The target was a PhiE125 gp8 family phage protein from Paracoccaceae. Its site combined a helical face with neighbouring strands and loops, and the binder was an 89-residue minibinder that met it mainly through its own strands and loops.

Target sequence: MRIITPPANLPVTVEQFARQRHVDDADAVLIGELLQAATSVVETATNRMIVPRRLTLGLPEGNWSRFWLPVAPVIGLADGAGTEIVTPFSEPWIARADAPDDTITVDVGYGTNDVVPAQLGQAILMLAMEWHEAGITVEETYTAPTLSFGFRRLVEQVRYRRPMVVA

Starting binder sequence: MKIKLFGFKLKGGEYVYFVIIKYDDPDYKPYAVAKVYYRGKDKKYSELLKTIYFDKKESKKVIKELKKIYKKYTKNPKKYEELLKELGL

Every structure and binding outcome here was computed, and none was measured. Each trial made replacements in the parent sequence, meaning the best design up to that point.

## Trial 1: Loops and strands

Scoring tyrosine 23 to asparagine, aspartate 25 to tyrosine, arginine 39 to glutamine and leucine 48 to methionine suggested far poorer binding. Binder position 23 lost its hydrogen bond to the backbone of target Thr44, and position 25 traded salt bridges with target Arg159 and Arg161 for contact with Arg152. The new Gln39 let go of target Gln36, and Met48 left target Met49 and Leu55. No single loss could be blamed.

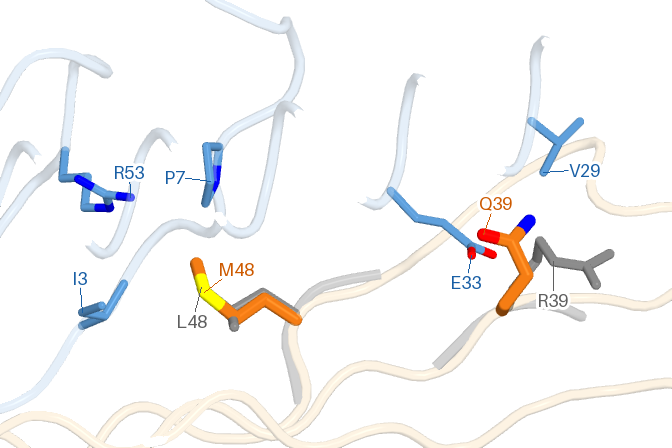
Leucine 48 to methionine and arginine 39 to glutamine near target Glu33 and Arg53, with the old binder laid onto the new pose, old side chains gray, new ones orange and target residues blue. In every panel, a dashed line is a polar contact in that particular model; the description keeps to bonds found in a majority of the models.

## Trial 2: Position 65

Predicted affinity following glutamate 65 to lysine turned out higher, and this variant became the parent sequence. Neither residue at this helix position made steady contact with the target. Elsewhere, binder Arg39 gained a salt bridge with target Glu33, so the benefit of the charge reversal was presumably indirect.

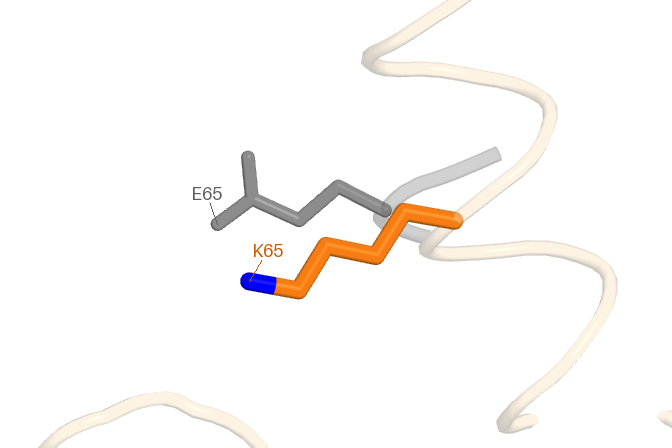
Glutamate 65 to lysine, with the old binder laid onto the new pose and no target residue close enough to draw.

## Trial 3: Position 51

With threonine 51 to phenylalanine, the binder was predicted to hold the target more loosely. The threonine, in the fourth strand, had no lasting contact, whereas the ring rested against target Leu57 and Pro70. Binder Lys35 and Arg39 gained hydrogen bonds, but Ser46 lost one to target Arg53. These mixed changes did not clearly explain the decline.

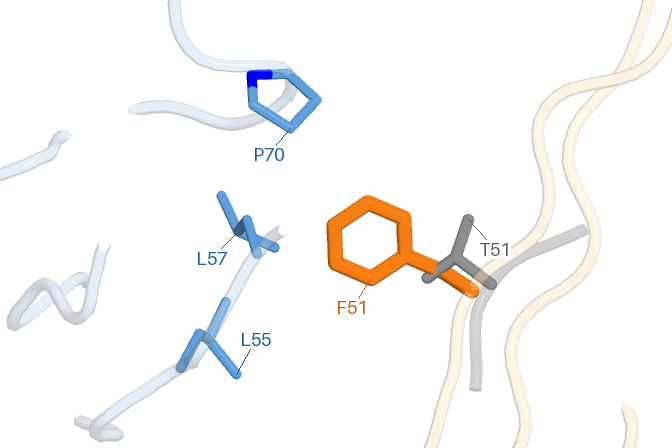
Threonine 51 to phenylalanine beside target Leu55, Leu57 and Pro70.

## Trial 4: The sheet and an adjoining loop

Affinity was expected to fall sharply after tyrosine 17 to glutamine, tyrosine 37 to isoleucine, lysine 44 to aspartate and serine 46 to glutamate. Binder Tyr37, in the third strand, had hydrogen-bonded to target Glu43, Thr44 and the Ser40 backbone, while isoleucine only grazed Ser40. Binder Gln17 kept little of the packing on target Ala37 and Val138, and Asp44 lost the bonds to target Ala8 and Gln36. The pose shifted, and a new salt bridge from binder Glu46 to target Arg53 came with a nearby like charge, target Glu43.

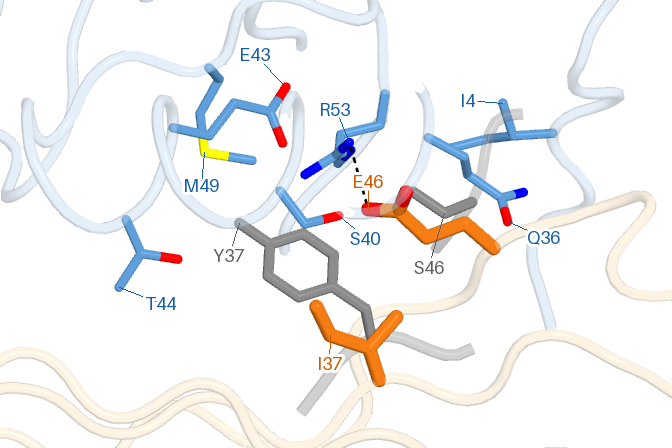
Serine 46 to glutamate and tyrosine 37 to isoleucine near target Ser40, Glu43, Thr44 and Arg53.

## Trial 5: Position 15

When the binder took on tyrosine 15 to lysine, the modelled result was essentially no change in binding. This second-strand position exchanged packing against target Glu33 for a salt bridge with it, while binder Tyr70 lost contact with target Thr141. The charge pair may simply have offset the lost packing, and the replacement was not kept.

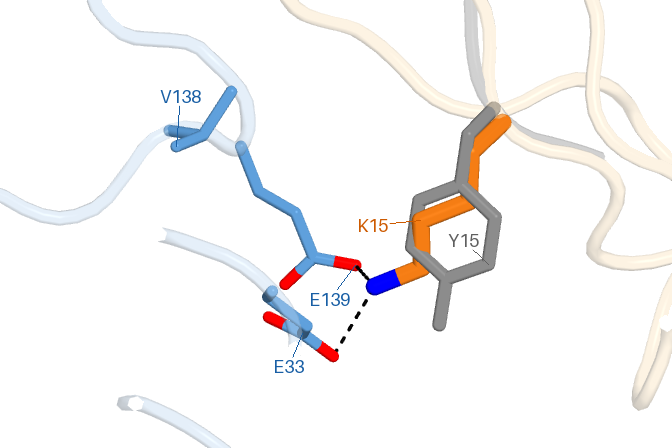
Tyrosine 15 to lysine beside target Glu33, Val138 and Glu139.

## Trial 6: Position 54

Carrying phenylalanine 54 to leucine, the binder was predicted to bind far worse than the parent sequence. Neither side chain steadily touched the target. Binder Tyr37 lost its hydrogen bond to target Thr44, and Met1 reached target Ala45, which hardly explained so large a drop. The fourth-strand ring may have supported the binder's own fold.

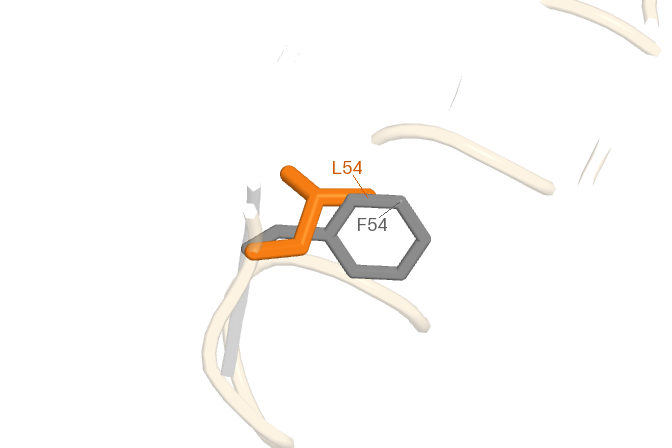
Phenylalanine 54 to leucine, with no target residue near enough to show.

## Trial 7: First and third strands

Scoring lysine 2 to glutamine, leucine 5 to histidine, phenylalanine 6 to glutamine and tyrosine 37 to alanine suggested much poorer binding. The variant could not be placed reliably on the target. In the parent sequence, Leu5 had packed against target Trp131 and Tyr142, and Phe6 against Thr141, while Lys2 was peripheral. Making this strand more polar and removing the ring at position 37 could each have contributed.

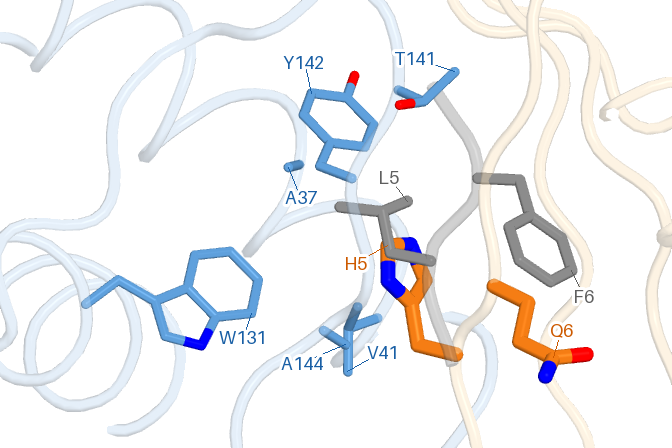
Leucine 5 to histidine and phenylalanine 6 to glutamine near target Trp131, Thr141 and Tyr142.

## Trial 8: Across the interface

Computed affinity following leucine 5 to valine, valine 19 to phenylalanine, lysine 44 to arginine and leucine 48 to proline turned out far lower, with no trustworthy pose. Binder Val19 had sat against target Ser40, Val41 and Thr44, where a ring may not have fitted. Proline may have distorted the fourth strand, and valine at position 5 may have fallen short of target Trp131. These effects could not be separated from each other or from the loop replacement.

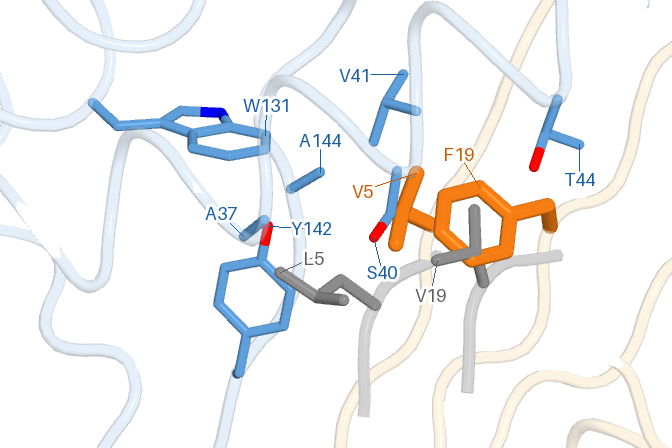
Leucine 5 to valine and valine 19 to phenylalanine near target Ser40, Val41, Thr44 and Trp131.

## Trial 9: Position 37

With tyrosine 37 to proline alone, the binder was predicted to hold the target far more loosely, and its placement became uncertain. Proline lacks both the ring that had lain against target Ser40, Glu43 and Arg53 and the hydrogen-bonding hydroxyl. Having no backbone amide hydrogen, it may also have disrupted the sheet.

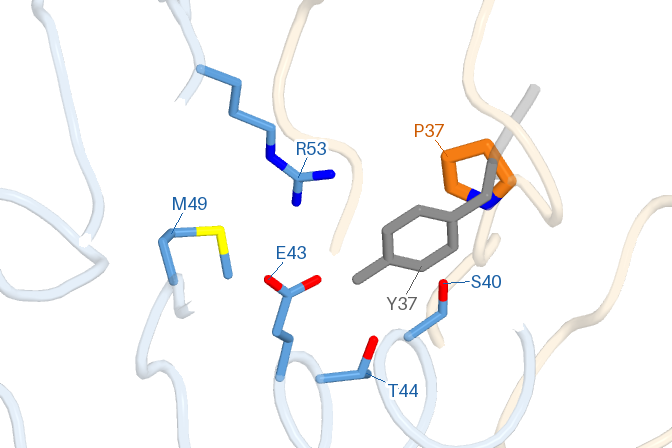
Tyrosine 37 to proline beside target Ser40, Glu43, Thr44 and Arg53.

## Trial 10: Position 23

Affinity was expected to drop steeply after tyrosine 23 to phenylalanine. Without its hydroxyl, this loop residue lost the hydrogen bond to the backbone of target Thr44 and lay against Ala45 instead of Arg159. Binder Tyr15 and Tyr37 also lost contacts. The hydroxyl probably anchored the loop, consistent with the shorter asparagine missing the same bond in trial 1.

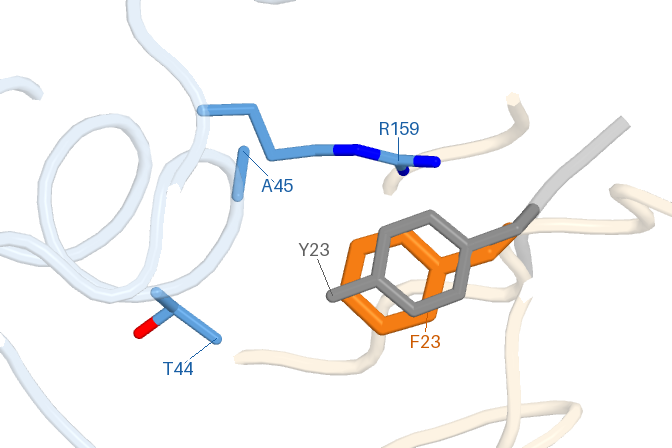
Tyrosine 23 to phenylalanine beside target Thr44, Ala45 and Arg159.

## Trial 11: Strands, loop and helix

When the binder took on lysine 9 to phenylalanine, aspartate 25 to glutamate, tyrosine 37 to phenylalanine and valine 62 to lysine, the modelled result was a large loss of binding. Binder Phe9 could not keep the salt bridge to target Glu139, and Phe37 retained some packing but no hydrogen bonds. Binder Glu25 still paired with target Arg159 and Arg161, though close to the like-charged Glu156. Position 62 stayed off the interface, where lysine might have disturbed the fold. The cause was not isolated.

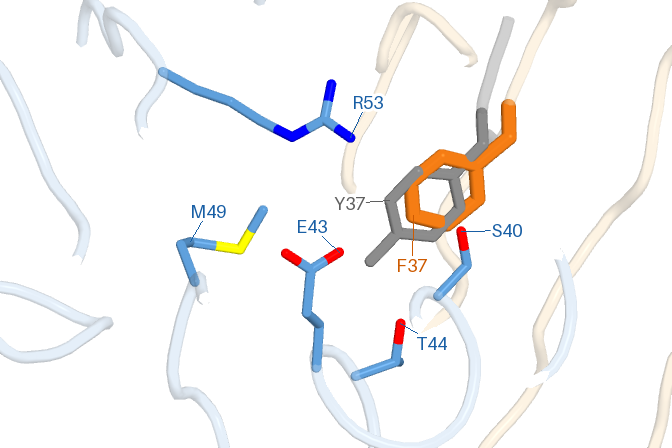
Tyrosine 37 to phenylalanine beside target Ser40, Glu43, Thr44 and Arg53.

## Trial 12: Second and third strands

Carrying tyrosine 15 to lysine, isoleucine 21 to valine, valine 33 to threonine and lysine 35 to alanine, the binder was predicted to bind better than the parent sequence, and all four replacements were carried forward. Binder Lys15 formed a salt bridge with target Glu33, although alone it had made little difference. Binder Val21 and Ala35 kept their contact with target Thr44, and Thr33 settled against it where valine had only brushed it.

Smaller side chains at positions 21 and 35 may have let the sheet seat better, but no replacement could be credited individually. Elsewhere, binder Leu5 gained a backbone hydrogen bond with target Thr143, while Tyr37 gave up its bonds to target Ser40 and Thr44.

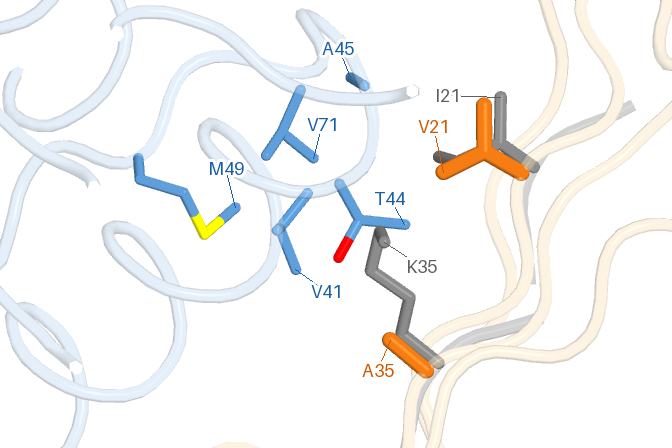
Isoleucine 21 to valine and lysine 35 to alanine near target Val41, Thr44, Ala45 and Met49.

## Trial 13: Position 37 again

Scoring tyrosine 37 to threonine suggested far poorer binding, and no dependable pose emerged. The tyrosine had packed against target Ser40 and hydrogen-bonded to Glu43. Threonine suits strands and has a hydroxyl, so the result pointed to a need for tyrosine's reach and ring.

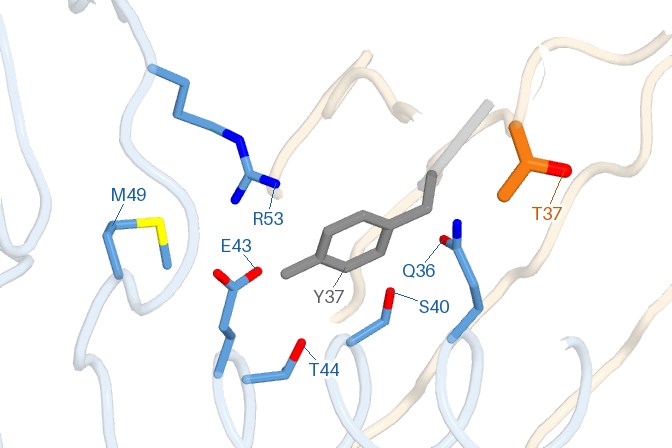
Tyrosine 37 to threonine, laid onto the earlier design's pose, near target Ser40, Glu43 and Arg53.

## Trial 14: Position 45

Predicted affinity following tyrosine 45 to phenylalanine turned out about the same, and tyrosine was retained. This loop residue lost its hydrogen bonds to the backbone of target Pro7 and Asn9, but still nestled against Pro7, Asn9, Leu10 and Val51. Some first-strand contacts also disappeared. Unlike at position 23, the hydroxyl appeared dispensable.

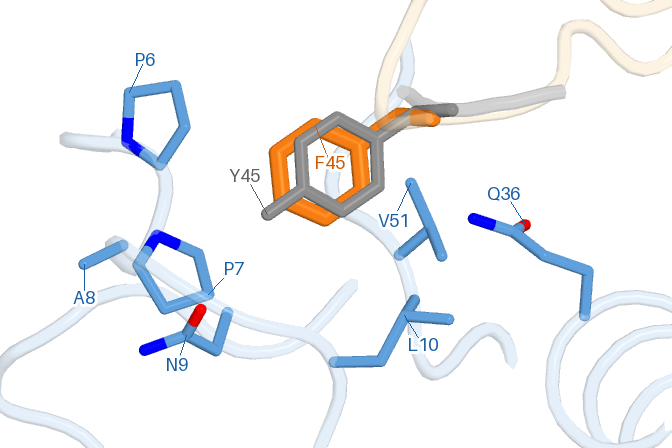
Tyrosine 45 to phenylalanine among target Pro7, Asn9, Leu10 and Val51.

## Trial 15: Position 46

With serine 46 to alanine, the binder was predicted to bind much like the parent sequence, which stayed in place. The hydrogen bond from this loop position to target Arg53 used the binder's backbone and survived, which probably explained the tolerance.

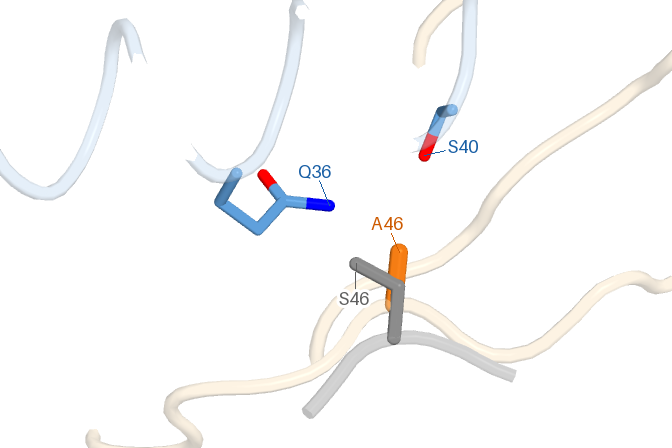
Serine 46 to alanine near target Gln36 and Ser40.

## Trial 16: Terminus, sheet and loop

Affinity was expected to decrease greatly after methionine 1 to valine, lysine 15 to phenylalanine, threonine 33 to tyrosine and tyrosine 45 to leucine. The pose was too uncertain to read new contacts. Binder Met1 had touched target Leu147 and Val155, and Lys15 had paired with target Glu33. Losing that reach or charge, crowding target Thr44 from position 33, or removing the ring at position 45 were all plausible causes.

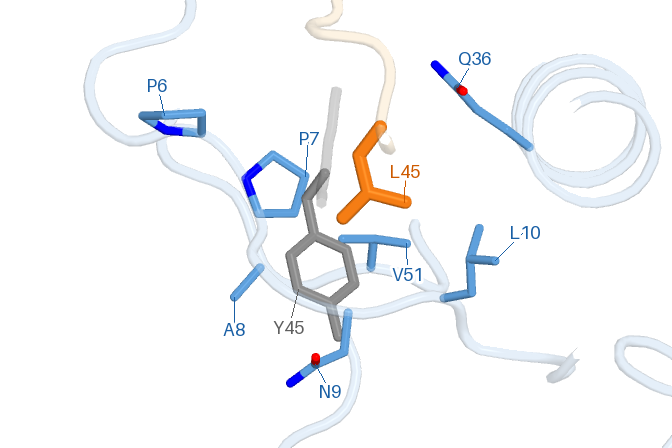
Tyrosine 45 to leucine among target Pro6, Pro7, Leu10 and Val51.

## Trial 17: First strand, loop and helix

When the binder took on phenylalanine 6 to tyrosine, lysine 9 to tyrosine, tyrosine 28 to glutamine and tyrosine 70 to threonine, the modelled result was weaker binding. Binder Tyr6 still lay against target Tyr142, but Thr70 no longer reached it, and Tyr9 lost the salt bridge to target Glu139. Binder position 28 exchanged contacts with target Asn47 and Arg161 for a hydrogen bond to Arg159. Any of these losses may have mattered.

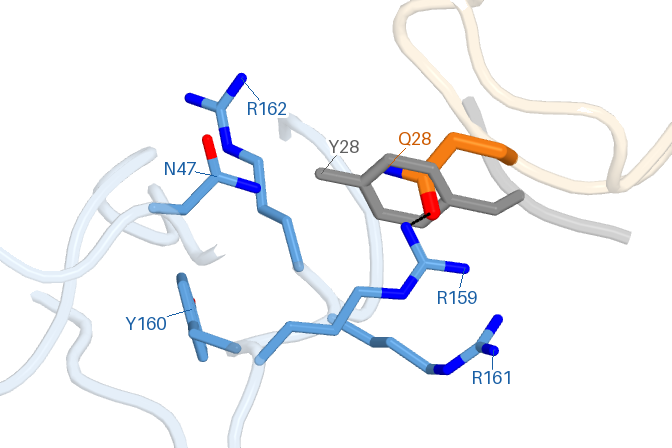
Tyrosine 28 to glutamine near target Asn47, Arg159 and Arg161.

## The resulting design

The best design came from trial 12 and was predicted to bind far better than the start, with a confidently modelled interface. It carried tyrosine 15 to lysine, isoleucine 21 to valine, valine 33 to threonine, lysine 35 to alanine and glutamate 65 to lysine.

Final binder sequence: MKIKLFGFKLKGGEKVYFVIVKYDDPDYKPYATAAVYYRGKDKKYSELLKTIYFDKKESKKVIKKLKKIYKKYTKNPKKYEELLKELGL

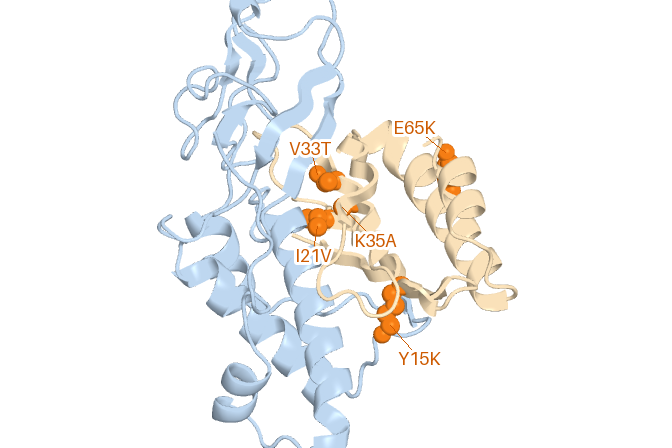
The whole final complex, with the target pale blue, the binder pale orange and side chains that differ from the start as orange spheres.

The predictions most clearly favored tyrosine at binder positions 23 and 37, reaching the target's Thr44 backbone and Glu43 respectively. Away from the interface, they favored phenylalanine at 54 and lysine at 65. Phenylalanine at 45 and alanine at 46 were tolerated.

On the weaker evidence of contacts and grouped replacements, they favored compact side chains at binder positions 19, 21, 33 and 35 over target Thr44, and hydrophobic Leu5 and Phe6 on a strand paired with the target's. The preferred charges were acidic at binder position 25, facing target Arg159 and Arg161, and basic at 9, facing target Glu139, and at 39, facing target Glu33. The predictions argued against shortening position 37, removing the hydroxyl at 23, adding a ring at 51 and putting proline in the strands.